# Side-chain changes in a minibinder against a nuclear pore complex subunit

The target is a nuclear pore complex subunit from Bacteroidota, possibly a single domain of it.

Target sequence: MIKGSIVIDNYLKDLKIHKTPKTPEVDFNSTSGVFFISGVSVPENSQEFYEDVTKWIKSYVKKPAKNTTLIFKLTYISTSSIQFIYGLLMLLDKSAISSNIKVEWHYLEDDIDMKEMGEDLEDAISINFSLVEVKLG

Starting binder sequence: SLEEKLREYKSLVNRIHKVVFEIDPKLIGGILRILRSLRKMAKAGELDLVIEISRGILKYYQDVHAAQ

In silico complex, binder last:
Amino acid sequence: MIKGSIVIDNYLKDLKIHKTPKTPEVDFNSTSGVFFISGVSVPENSQEFYEDVTKWIKSYVKKPAKNTTLIFKLTYISTSSIQFIYGLLMLLDKSAISSNIKVEWHYLEDDIDMKEMGEDLEDAISINFSLVEVKLG
Amino acid sequence: SLEEKLREYKSLVNRIHKVVFEIDPKLIGGILRILRSLRKMAKAGELDLVIEISRGILKYYQDVHAAQ
């Protein structure tokens, strides 16, 4: 432990997780505060998949960027994934006094299920939450 | 007024999510589906009934949480 002036040798590195058929791409940039979760979330073990994502957010909120934007581009989400996504939102909400937090929930214009899930999450949290319709074309 | 009722409804929903998550995060998916049904009822003109039901749901989970 370095006294007096804390040198953070472990500056928070960006989190990049490649998508698979069952798990989303995760692309979190700590410097810009721009976070993406994209694709399909039906992991065989949701707790295991989201463990690193949750740990990263816990570290990020200790020294967040001035503006934080979490962007979801999901086409399917399992029930087990929902609890962990809600948990991420609650972690970010706690940092709202240290960062301007915004959530964007993107859904394809014909995806009623994703639109309704976004509405459910918007009702559940008090931070700035935008539903973003994506036109097909 | 309608605005006051909508504000109360939003507050109830937020409080229900929070208490359910404190009880057991695994329950959040189920409560989201219940609250979605209530939102659809509210859009259909049943806001007074939805508020009454939401108050009951909140009290139920607050009692469950207090018993833990």

All structures and changes in binding described here are computational predictions, not measurements.

## The binder's second helix

Q: What does P25A do to the starting design?

A: Predicted affinity stays about the same, and the change is not kept. Binder Pro25 rests against the target's Gln83, while alanine only grazes it, so this contact appears to contribute little.

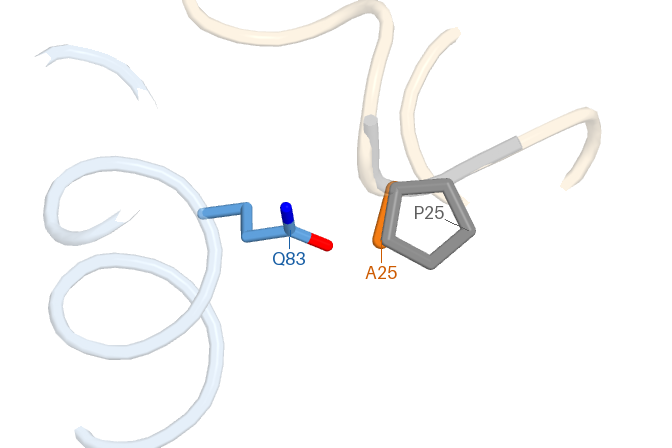
P25A beside target Gln83, with the old side chain in gray, the new one in orange and the target in blue. Here and below, any dashes link polar atoms that lie close in one sampled model; the text goes by what most predictions agree on, which may be fewer bonds.

Q: How does P25Y fare at the same position?

A: It comes out behind in the prediction, so proline stays. Tyrosine lies against the target's Gln83 and also reaches Phe84. The added contact does not explain the setback, though the large ring may be awkward to accommodate.

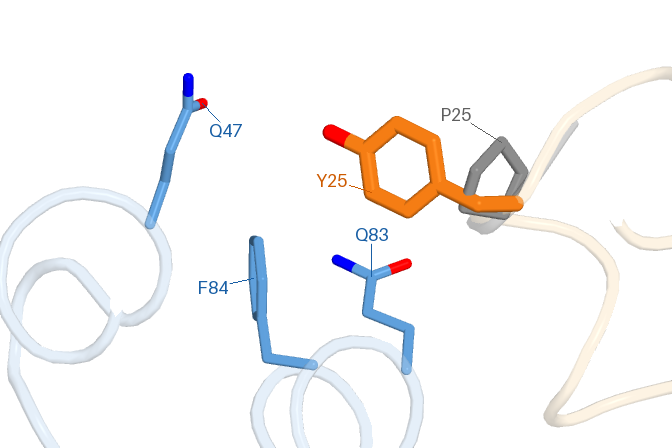
P25Y with target Gln47, Gln83 and Phe84.

Q: What happens when R36E reverses a charge farther along the helix?

A: The change is expected to reduce affinity and is dropped. Binder Arg36 forms salt bridges with the target's Glu116 and Asp120. Glutamate puts a negative charge near both, probably turning attraction into repulsion. Binder Arg39 also stops packing against target Glu119.

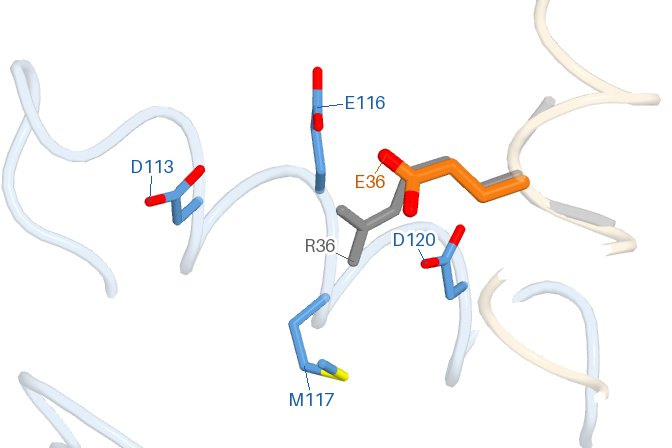
R36E with target Asp113, Glu116, Met117 and Asp120.

Q: What about K43R, which trades one positive side chain for another?

A: This mutant draws level in the prediction, leaving the starting design in place. Binder Lys43 only brushes the target's Glu119, whereas arginine forms a salt bridge with it. An ion pair at the rim may be worth little because water competes for both charges.

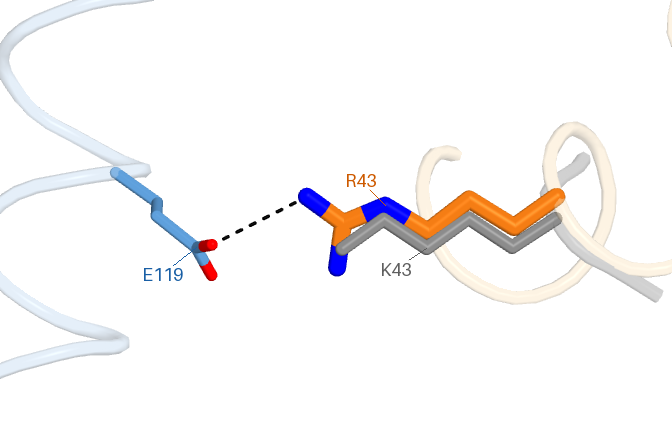
K43R beside target Glu119.

## The first helix and the interface rim

Q: What is the effect of H17I, in the binder's first helix?

A: It is expected to enhance affinity greatly, and the mutant becomes the best design so far. Histidine and isoleucine both sit against the target's Tyr86 and Ala124, so the partners alone do not explain the gain. A spot between an aromatic ring and a methyl group may be a poor fit for histidine's broad, polar ring.

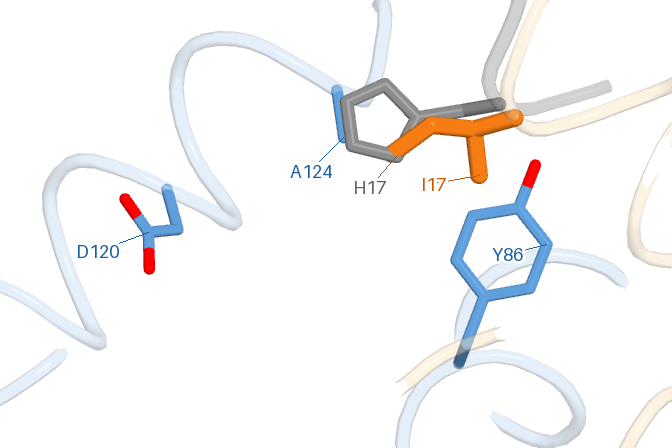
H17I with target Tyr86, Asp120 and Ala124.

Q: With isoleucine in place, how does I17E compare?

A: It falls far behind in the prediction, and Ile17 is retained. The model cannot place this mutant reliably on the target, so its contacts are unknown. Plausibly, a charge is costly to bury where isoleucine met the target's Tyr86 and Ala124, especially near an acidic surface.

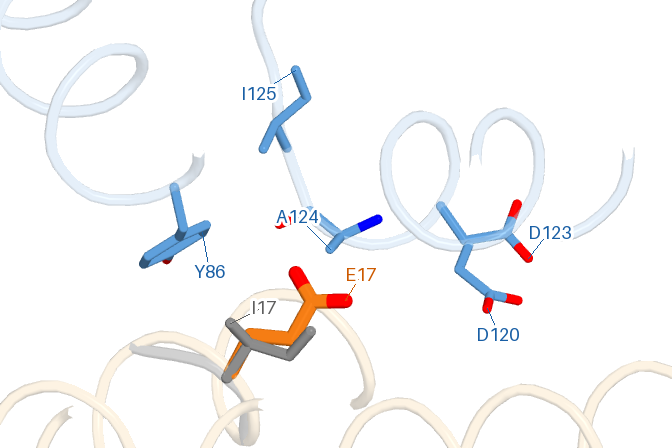
I17E laid onto the earlier design's pose, with target Tyr86, Asp120, Asp123, Ala124 and Ile125.

Q: What does K10H do, earlier in the same helix?

A: Expected affinity hardly moves, and lysine stays. Binder Lys10 leans on the target's Asp123 and hydrogen-bonds to the backbone of Glu122, Asp123 and Ile125. Histidine keeps only a glancing contact with Asp123, which suggests that these bonds from a flexible lysine are dispensable.

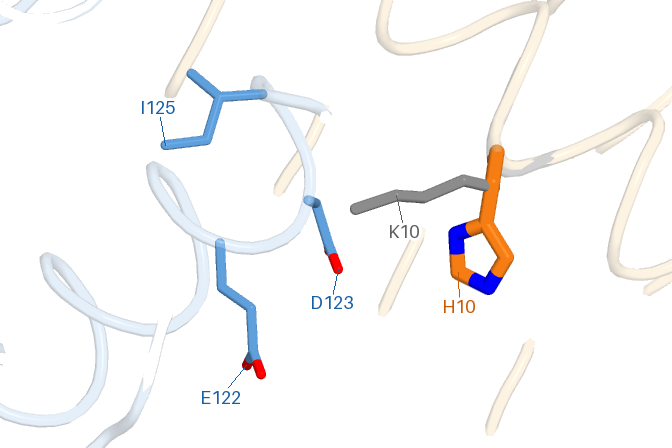
K10H with target Glu122, Asp123 and Ile125.

Q: How does lengthening an amide side chain with N14Q turn out?

A: The mutant comes out ahead in the prediction, so the best design so far now carries N14Q/H17I. Binder Asn14 hydrogen-bonds to the backbone of target Ala124. Glutamine packs against that alanine and bonds to the backbone of target Ile125, while binder Lys10 loses its own bond there. The extra methylene seems to give enough reach to combine packing with hydrogen bonding.

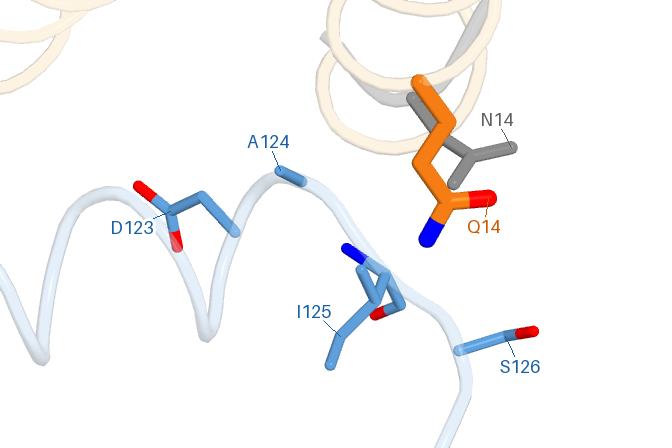
N14Q with target Asp123, Ala124, Ile125 and Ser126.

Q: What comes of removing a charge at the rim with K43Q?

A: The prediction is essentially unchanged, and the change is left out. The faint contact between binder Lys43 and target Glu119 disappears, and glutamine finds no lasting partner. Elsewhere, binder Gln14 gains contact with target Ser126. As with arginine, position 43 seems to matter little.

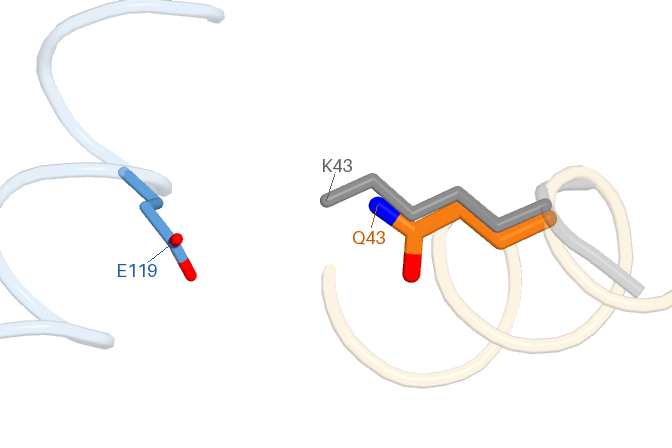
K43Q beside target Glu119.

Q: What happens when I17S puts a small polar residue at position 17?

A: The change is expected to enhance affinity, and serine joins Gln14 in the best design so far. Like isoleucine, it contacts the target's Tyr86 and Ala124. Binder Gln14 now also packs against target Ile125 and Ser126, and the backbone of binder Lys18 hydrogen-bonds to Tyr86, although binder Leu32 loses contact with target Asp120.

A smaller side chain may let the first helix settle closer. Taken with histidine and glutamate, this suggests that being compact and uncharged matters more here than being hydrophobic.

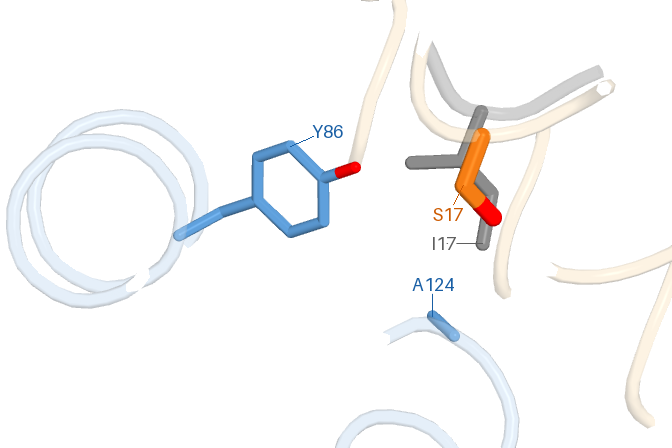
I17S with target Tyr86 and Ala124.

## Around the target's Gln83, Tyr86 and Gly87

Q: How does the design respond to F21R, late in the first helix?

A: A large drop in affinity is predicted, so phenylalanine stays. Binder Phe21 covers the target's Tyr86 and Gly87, but arginine contacts only the tyrosine. The bond from binder Lys18 to Tyr86 is lost, as is the packing of binder Ile28 against target Ile82. Glycine has no side chain, so it probably leaves a shallow hollow that a ring fills better than a flexible, charged chain.

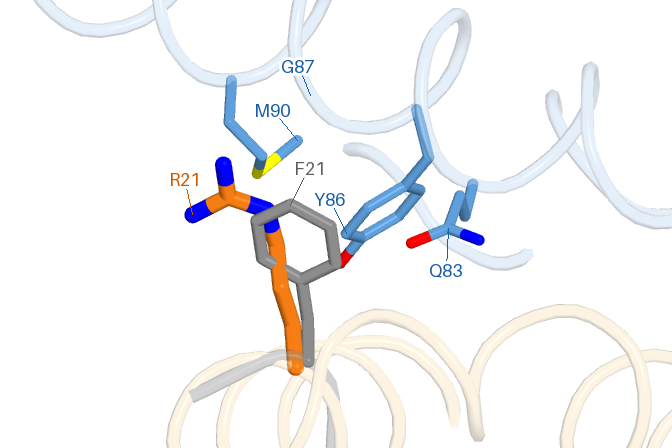
F21R with target Gln83, Tyr86, Gly87 and Met90.

Q: Where does K26H, early in the second helix, leave the design?

A: It ends up about even in the prediction and is not adopted. Binder Lys26 skims the target's Gln83, and histidine makes fuller contact with it to no apparent benefit.

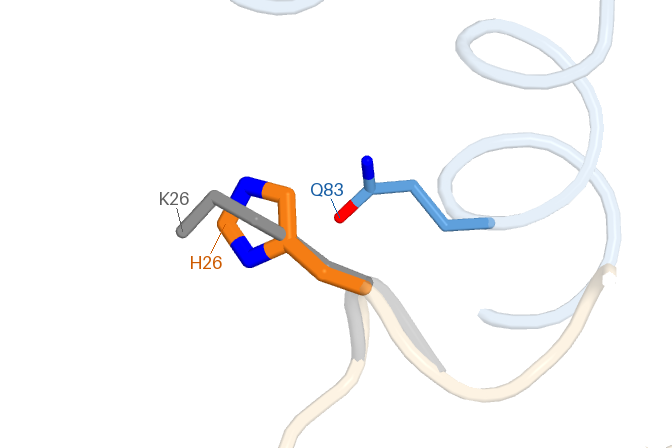
K26H beside target Gln83.

Q: What does adding a hydroxyl with F21Y do?

A: Affinity is expected to hold steady, and Phe21 remains. Tyrosine preserves the packing against both Tyr86 and Gly87 of the target, consistent with the shared aromatic ring doing the work.

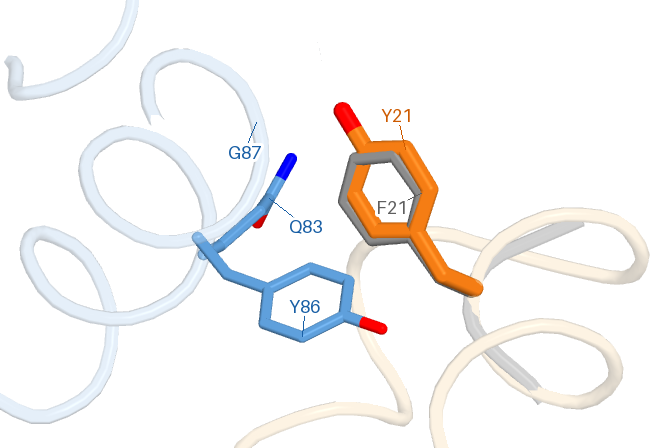
F21Y with target Gln83, Tyr86 and Gly87.

Q: And F21S, which puts a small polar residue there?

A: This mutant comes out behind in the prediction and is set aside. Serine still touches the target's Tyr86 but gives up phenylalanine's contact with Gly87. The residue that suits binder position 17 is probably too short to cover this patch.

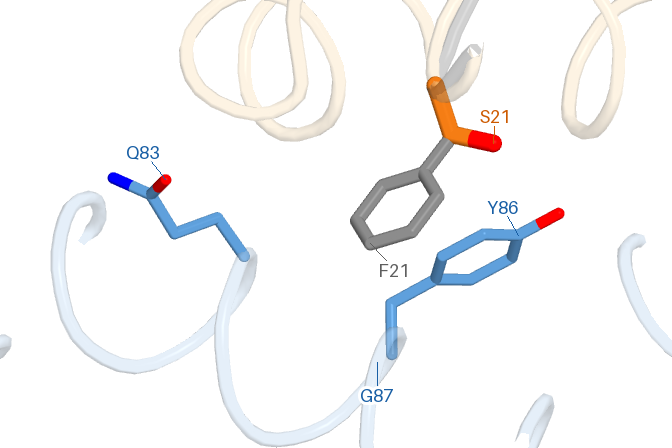
F21S with target Gln83, Tyr86 and Gly87.

Q: How does a hydrophobic side chain fare in K26L?

A: Predicted binding is much as before, so lysine is kept. Leucine rests against target Gln83, which lysine scarcely reaches. Binder Lys10 gains a hydrogen bond to the backbone of target Glu122 and contact with Asp123, while binder Ser17 loses contact with target Ala124. These shifts may cancel, or each may be minor.

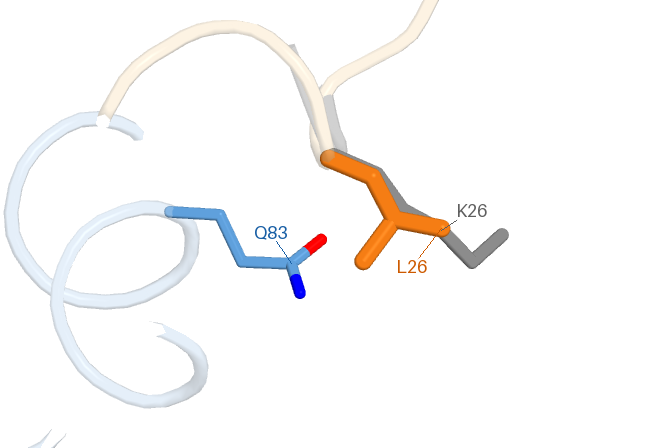
K26L beside target Gln83.

Q: What about a neutral amide at that position, K26Q?

A: No real difference in affinity is expected, and the change is not carried forward. Glutamine, like lysine, makes only marginal contact with the target's Gln83. Binder position 26 appears to accept quite different chemistries.

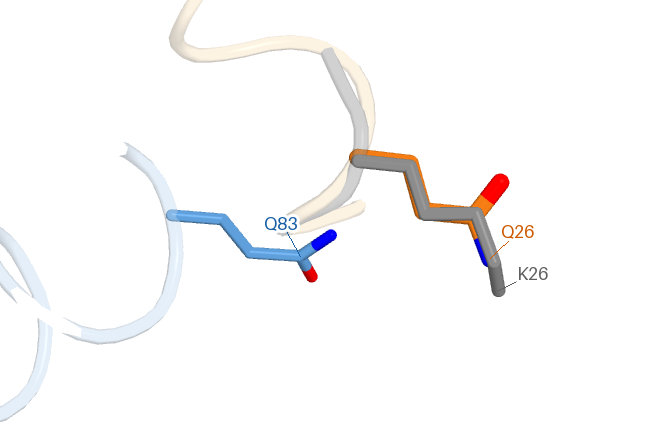
K26Q beside target Gln83.

Q: What follows from F21I, which exchanges one hydrophobic residue for another?

A: It is expected to reduce affinity sharply, and the best design so far stands. Isoleucine keeps contact with target Tyr86 but misses Gly87. Binder Lys18 loses its backbone bond to Tyr86, though binder Lys10 gains a bond to the backbone of target Glu122.

Hydrophobicity alone seems insufficient, perhaps because a branched chain cannot lie flat like a ring. Isoleucine and arginine both disrupt the Lys18 bond, which may be why they fare worse than serine at position 21.

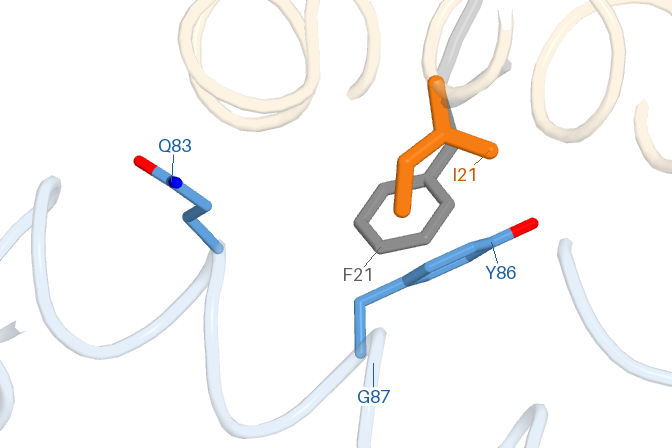
F21I with target Gln83, Tyr86 and Gly87.

## The whole interface

The best design overall carries N14Q/H17S, with position 17 having passed through isoleucine. It comes out far ahead of the starting design in the prediction, and its interface is modelled with confidence.

Final binder sequence: SLEEKLREYKSLVQRISKVVFEIDPKLIGGILRILRSLRKMAKAGELDLVIEISRGILKYYQDVHAAQ

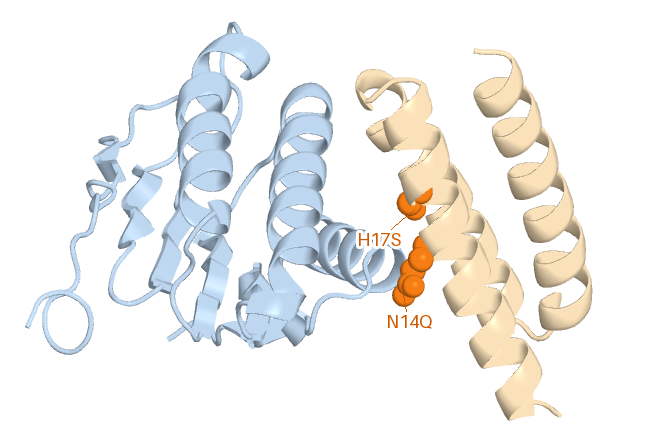
The final complex, with the target in pale blue, the binder in pale orange and the side chains changed by N14Q/H17S as orange spheres.

On the binder's first helix, the predictions favor a compact, uncharged residue at position 17, facing the target's Tyr86 and Ala124, with serine the best of those tried. They favor glutamine at position 14, reaching the backbone of the target's loop at Ile125, and phenylalanine or tyrosine at position 21, lying across target Tyr86 and Gly87.

On the second helix, they favor a positive charge at binder position 36, opposite target Glu116 and Asp120. Binder Arg39 and Lys40 also form salt bridges with this acidic stretch, and binder Ile28 packs against target Ile82, Gln83 and Tyr86, though no mutant tests these residues. Binder positions 10, 26 and 43 tolerate the changes tried without gaining from them.

The binder residues that the predictions disfavor are glutamate at 17 or 36, histidine at 17, tyrosine at 25, and non-aromatic replacements at 21.